Substitutions in an antibody Fv against a WYL domain-containing protein

The target is a WYL domain-containing protein from Eubacteriales, possibly a single domain of it: MVNYFLKASLERNQPITIIYMKDDEITERNIKVFEINNGNVKAFCFLRNQNRIFKIKNILSASFSQNGYKIAK

The starting Fv, numbered sequentially along each chain, is: VH: QVQLQQPGTDLVKPGASVKLSCKASGYTITGDNFHWVKQRPGQGLEWIGNIFAGLDYRNQNEKFKNKATLTVDKSSSTAYMHLSSLTSEDSAVYYCAIDIVEEKYWGQGTTLTVSS VL: DIVMTQSQKFMSTSVGDRVSVTCKASQNIDDDLAWYQQKPGQSPKALIYSASSRASGVPDRFTGSGSGTDFTLTISDVQSEDLTEYFCEQSYSTPYTFGGGTKLEIK

Co-folded model of the target and the binder:
């Protein structure tokens, strides 16, 4: 289920929303995936406006981002 | 290894516009997140903005909202910054940097001189 | 805007010493703090990202520490090439902002 959205973000150039766990903290991140490799995801993180690595095993859920999530011009 | 190529200098007249370039090599285009930074001589660094090439997604420092326009040509991995209505306050070194997963790699900078 | 303060503009040190450069954020920035070195006439070079992670090719004598609002770059066994300028940058929220810089000088 998570892998479907990761591939969709990569292949369709589309933002997704993930629920991510790191160090016992759960966060919501909007991301655009640009690489999937060896259990890792490299993505642009809209919250921090920077590229980040996410471990797939730490992604608790994924969905398409709401259409109201704006792509700034 | 990522490399960013910027022209070394540019000399322009007040009131004109200039388009600064930053060509990246050595990695995939869709993950490119280009940042632009201004440094006046003997002063600190000032973030202008970024563009994430995969979505043409921009954020800019409000201070530069009406001064700088950021674009990217994905086919050549080249980021551009258009500076308009130039004044002596725009004379600076302009760096591009690329965000490679939290770590930034910097170009050598373009020295822009706006002559009166 | 988040203000990044490097309270010491100049610091005197000697080769072989241990020196600490500080950076204070005007609000919590978690660990979204980078340290850069800039030599005269050169571009900034990344030293530390995420407050404490060394950038590629950076010697072990450079260590970063802190989180939240108070951050430190420590240079152990200072070398002559380290006698230059250091900037912090927050990337917690836009606009990204830099500290004013700290120049290390020979004592």

All structures and binding outcomes here are computed predictions, and none has been measured experimentally.

The first design changes heavy glycine 31 to threonine in CDR-H1, where the backbone hydrogen-bonds to target Asn51. The predicted hold is looser than that of the starting Fv, which remains the running best. Threonine keeps the bond and packs against target Phe34. Elsewhere, light Asp31 pairs with target Lys22, while light Asp30 nears the like-charged target Glu25. That repulsion, or lost backbone freedom, may outweigh the gains.

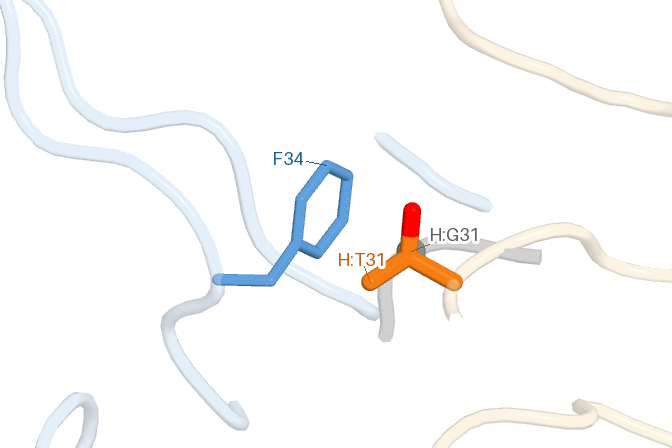
Heavy glycine 31 to threonine near target Phe34, with the old side chain gray, the new one orange and target residues blue. Throughout, dashed lines are the polar contacts of just the one model drawn; some don't hold up in repeat predictions, and the text doesn't count them.

Heavy tyrosine 57 to glutamine replaces a CDR-H2 ring that lies against target Phe44 and Phe46. Predicted binding falls sharply, and the substitution is dropped. No reliable pose emerges, plausibly because a flexible polar side chain covers these phenylalanines poorly.

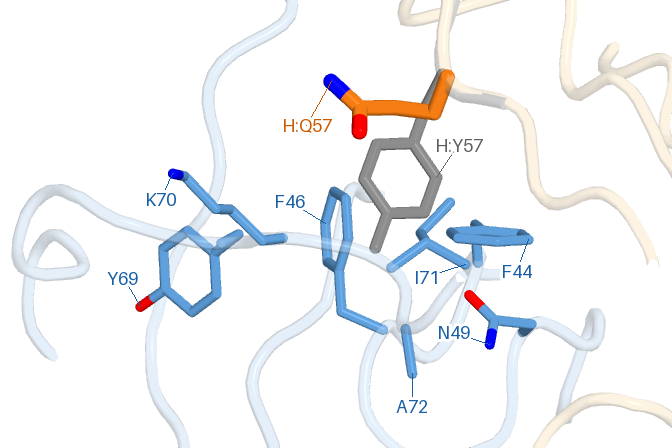
Heavy tyrosine 57 to glutamine, with target Phe44, Phe46 and nearby residues.

In CDR-L3, light tyrosine 96 to valine removes a residue that packs against target Gln50 and hydrogen-bonds to the backbone of target Arg48 and Asn49. Predicted affinity is higher, and this becomes the running best. Valine only grazes Gln50, but light Ser91 now packs there and hydrogen-bonds to target Arg52, and light Asp31 pairs with target Lys22. A smaller side chain may let the loop settle more comfortably.

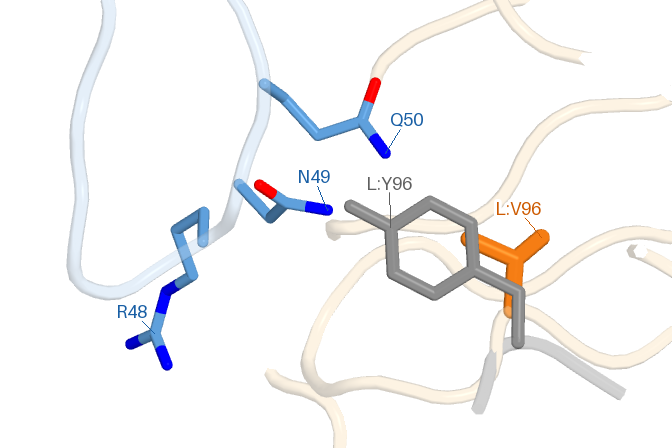
Light tyrosine 96 to valine, with target Arg48, Asn49 and Gln50.

The next design combines heavy leucine 55 to methionine, tyrosine 57 to valine and arginine 58 to valine in CDR-H2. Leu55 contacts target Asn13, Lys32, Phe46 and Ile71, Tyr57 covers target Phe44 and Phe46, and Arg58 has no consistent partner. The modelled hold is far looser, and the set is discarded. Met55 reaches only target Pro15 and Lys32, Val57 still touches both phenylalanines, and heavy Asn50 loses its bond to target Asn49. Thinner coverage of the aromatic patch is a likely cause, though no substitution is isolated.

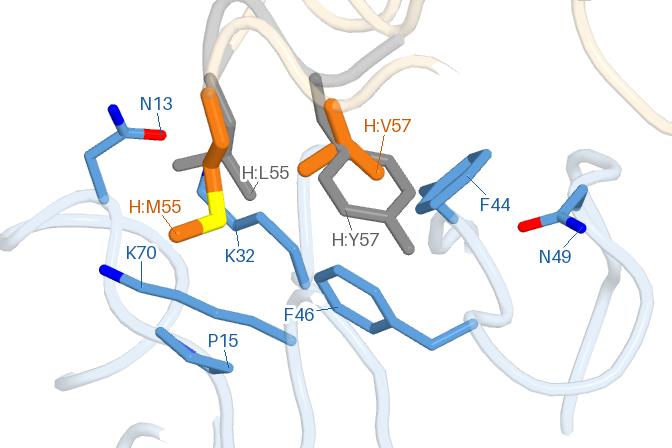
Heavy leucine 55 to methionine and tyrosine 57 to valine, with target Asn13, Pro15, Lys32, Phe44 and Phe46.

Heavy asparagine 33 to serine shortens a CDR-H1 residue that rests on target Phe44 and hydrogen-bonds to the backbone of target Asn49. Computed binding drops steeply, so asparagine stays. Serine merely brushes target Asn51, and CDR-H2 loses contacts with target Asn13, Lys32 and Phe46. The longer amide probably helps seat both loops.

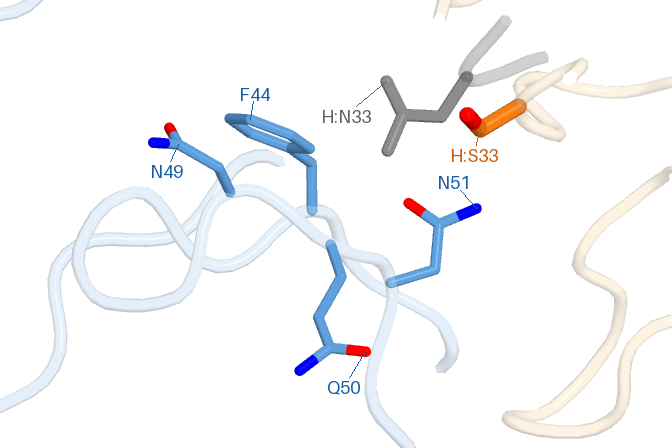
Heavy asparagine 33 to serine, with target Phe44, Asn49, Gln50 and Asn51.

Heavy asparagine 50 to aspartate alters a CDR-H2 hydrogen-bond partner of target Asn49. Expected affinity is much lower, and the running best stands. The complex cannot be modelled with confidence. Aspartate has a similar shape but cannot donate a side-chain hydrogen bond, and burying its charge is probably costly.

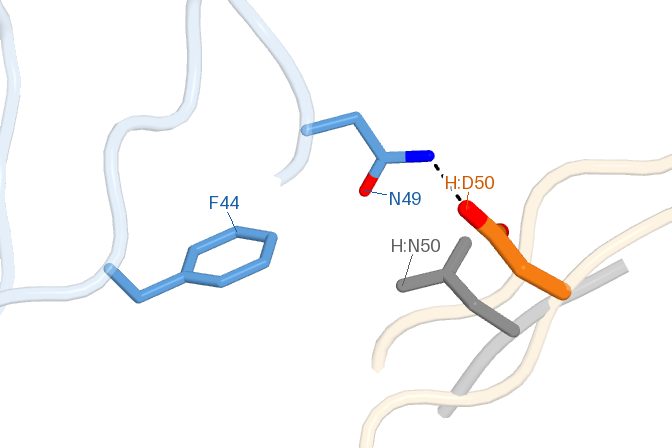
Heavy asparagine 50 to aspartate, with target Phe44 and Asn49.

Another design joins heavy phenylalanine 52 to asparagine, light aspartate 32 to leucine and light tyrosine 92 to asparagine. Phe52 in CDR-H2 packs against target Lys32, Phe34 and Phe44, and Asp32 in CDR-L1 forms salt bridges with target Arg48 and Arg52. Tyr92 in CDR-L3 holds Arg48 by packing and a backbone hydrogen bond. The predicted hold loosens greatly, and none is kept. Asn52 retains only Phe44, Leu32 simply packs on Arg48, and Asn92 hydrogen-bonds to that arginine. Lost aromatic packing and lost charge pairing could both contribute.

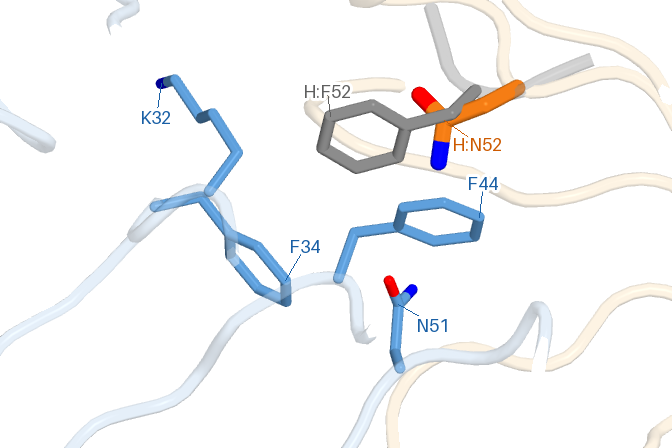
Heavy phenylalanine 52 to asparagine, with target Lys32, Phe34, Phe44 and Asn51.

Heavy phenylalanine 52 to aspartate is then combined with light serine 91 to aspartate and light tyrosine 92 to phenylalanine. The original residues engage the target's Lys32–Phe34–Phe44 patch, Gln50 and Arg52, and Arg48, respectively. Predicted binding goes far down, leaving the running best unchanged. The pose is too uncertain to assign contacts, although a carboxylate likely suits the aromatic patch poorly.

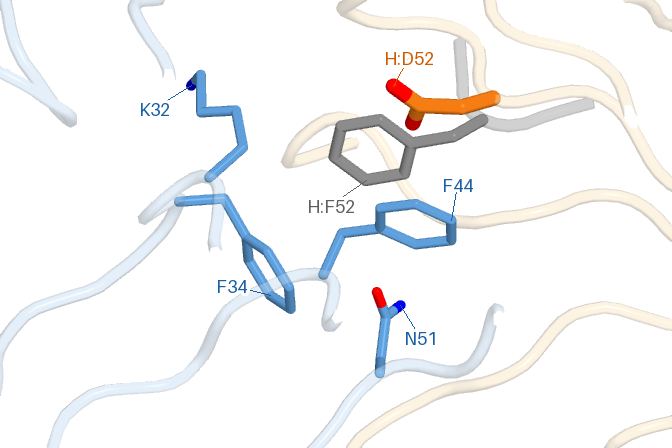
Heavy phenylalanine 52 to aspartate, laid onto the earlier pose, with target Lys32, Phe34, Phe44 and Asn51.

Heavy glycine 54 to proline affects a CDR-H2 position whose backbone hydrogen-bonds to target Asn13. Modelled affinity is higher, and the design becomes the running best. The bond persists and nothing is added, so contacts do not explain the gain. Proline may stiffen the loop in its bound shape.

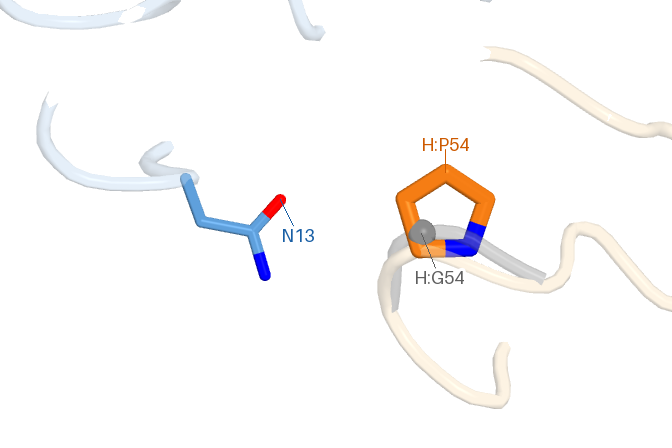
Heavy glycine 54 to proline, with target Asn13.

The following design carries heavy threonine 30 to alanine, heavy phenylalanine 52 to leucine and light tyrosine 92 to lysine. Thr30 in CDR-H1 grazes target Phe34, Phe52 spans target Lys32, Phe34 and Phe44, and Tyr92 holds target Arg48. The computed hold is much looser, and the set is dropped. Ala30 still grazes Phe34, Leu52 keeps only Phe44, and Lys92 scarcely reaches target Leu47 and Arg48. Losing either ring may matter, as may placing lysine beside arginine.

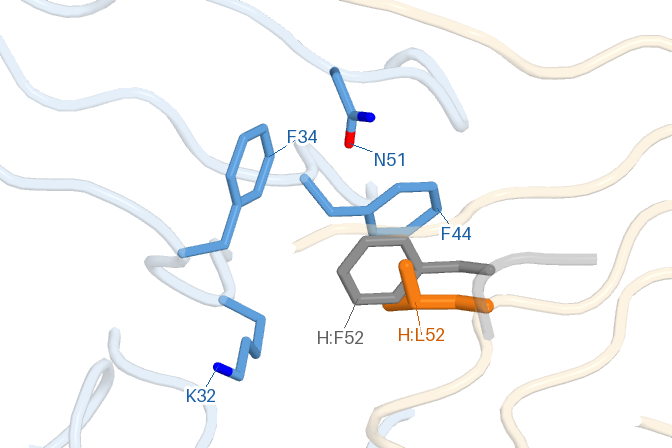
Heavy phenylalanine 52 to leucine, with target Lys32, Phe34, Phe44 and Asn51.

Heavy aspartate 56 to glutamate in CDR-H2 comes with heavy valine 101 to isoleucine and glutamate 103 to histidine in CDR-H3. Only Val101 has steady contacts, with target Phe34, Lys42 and Ile53. Predicted binding goes up, and all three enter the running best. Ile101 packs against target Asn51, Arg52 and Ile53, Glu56 brushes target Ile71 and Ala72, and His103 has no steady partner. Hydrogen bonds to target Gln50, Asn51 and Arg52 are lost elsewhere. A better fit of isoleucine along this strand is plausible, but the credit cannot be divided.

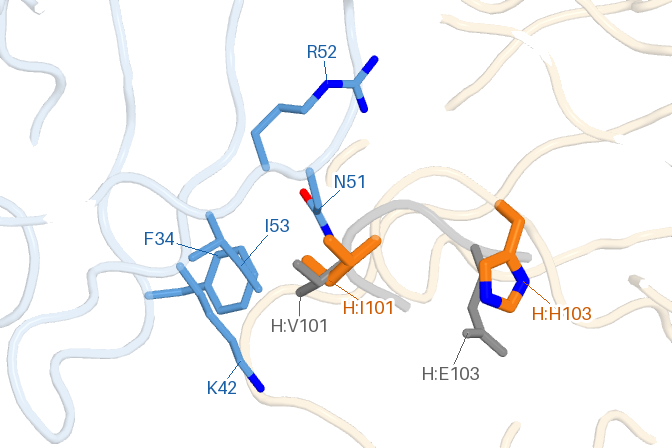
Heavy valine 101 to isoleucine and glutamate 103 to histidine, with target Phe34, Lys42, Asn51, Arg52 and Ile53.

Light valine 96 to threonine adds polarity at a position only lightly touching target Gln50. Predicted affinity is similar, and valine is retained. Threonine makes no lasting contact, and light Thr94 stops packing against target Asn49. Small size appears to matter more than polarity at position 96.

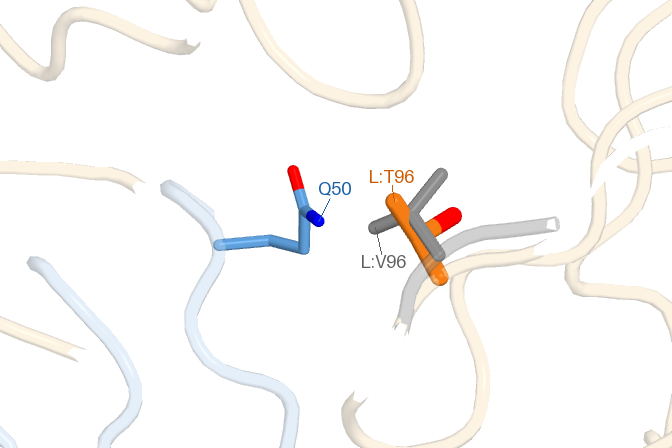
Light valine 96 to threonine, with target Gln50.

Heavy leucine 55 to isoleucine reshapes a side chain lying against target Asn13, Lys32 and Phe46. The modelled hold is about the same, so leucine stays. Isoleucine keeps these partners, while heavy Tyr57 gains contact with target Tyr69 and heavy Pro54 loses its bond to Asn13. The site seems to accept either branched shape.

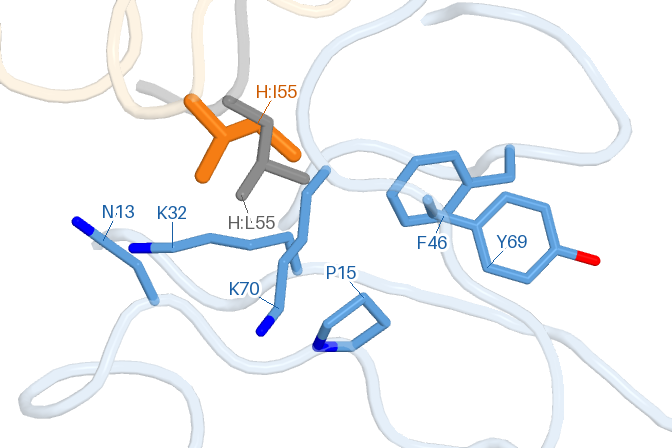
Heavy leucine 55 to isoleucine, with target Asn13, Lys32, Phe46 and Tyr69.

Heavy isoleucine 101 to leucine alters the residue packed along target Asn51, Arg52 and Ile53. Computed binding goes down, and isoleucine is kept. Leucine leaves those residues for target Lys42. Branching next to the backbone, shared by valine and isoleucine, may direct the side chain toward Ile53.

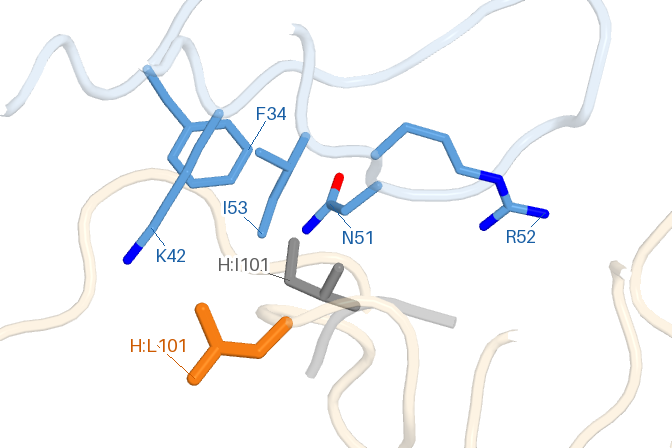
Heavy isoleucine 101 to leucine, with target Phe34, Lys42, Asn51, Arg52 and Ile53.

A further design combines heavy threonine 30 to isoleucine, phenylalanine 52 to leucine and aspartate 99 to threonine. Thr30 skims target Phe34, Phe52 covers target Lys32, Phe34 and Phe44, and Asp99 in CDR-H3 packs against target Asn51 and hydrogen-bonds to its backbone. Expected affinity is far lower, and the running best stands. Ile30 packs on Phe34 and Thr99 still engages Asn51, but Leu52 again keeps only Phe44, and heavy Ile101 loses Asn51 and Arg52. Every design lacking Phe52 fares much worse, which suggests the ring matters, although it is never replaced alone.

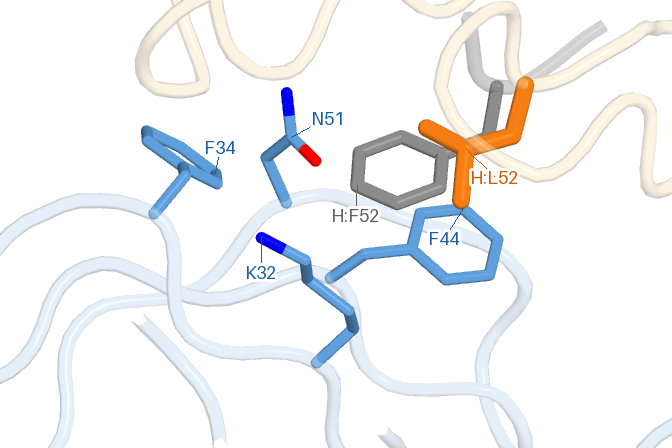
Heavy phenylalanine 52 to leucine, with target Lys32, Phe34, Phe44 and Asn51.

The best design overall carries light Val96 and heavy Pro54, Glu56, Ile101 and His103. It has a confidently modelled interface and is predicted to bind far better than the starting Fv.

Its sequence is: VH: QVQLQQPGTDLVKPGASVKLSCKASGYTITGDNFHWVKQRPGQGLEWIGNIFAPLEYRNQNEKFKNKATLTVDKSSSTAYMHLSSLTSEDSAVYYCAIDIIEHKYWGQGTTLTVSS VL: DIVMTQSQKFMSTSVGDRVSVTCKASQNIDDDLAWYQQKPGQSPKALIYSASSRASGVPDRFTGSGSGTDFTLTISDVQSEDLTEYFCEQSYSTPVTFGGGTKLEIK

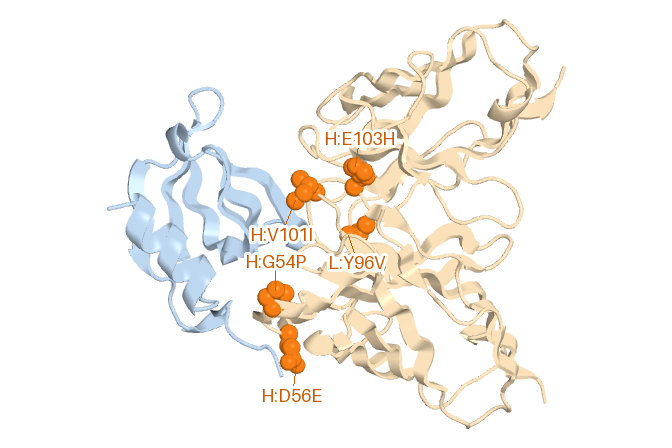
The final complex, with the target pale blue, the binder pale orange and side chains that differ from the start as orange spheres.

The predictions favor aromatic rings at heavy 52 and 57 over target Phe34, Phe44 and Phe46, flanked by leucine or isoleucine at heavy 55 and proline at heavy 54. They favor asparagines at heavy 33 and 50, beside target Phe44 and Asn49, glycine at heavy 31, and isoleucine at heavy 101 along target Asn51 to Ile53. Light 96 does best with a small residue. Light Asp32 and Tyr92 appear worth keeping against target Arg48, with Asp32 also pairing with Arg52, though neither is tested alone. The predictions disfavor smaller or polar replacements for the heavy-chain rings, serine at heavy 33, a negative charge at heavy 50 and leucine at heavy 101.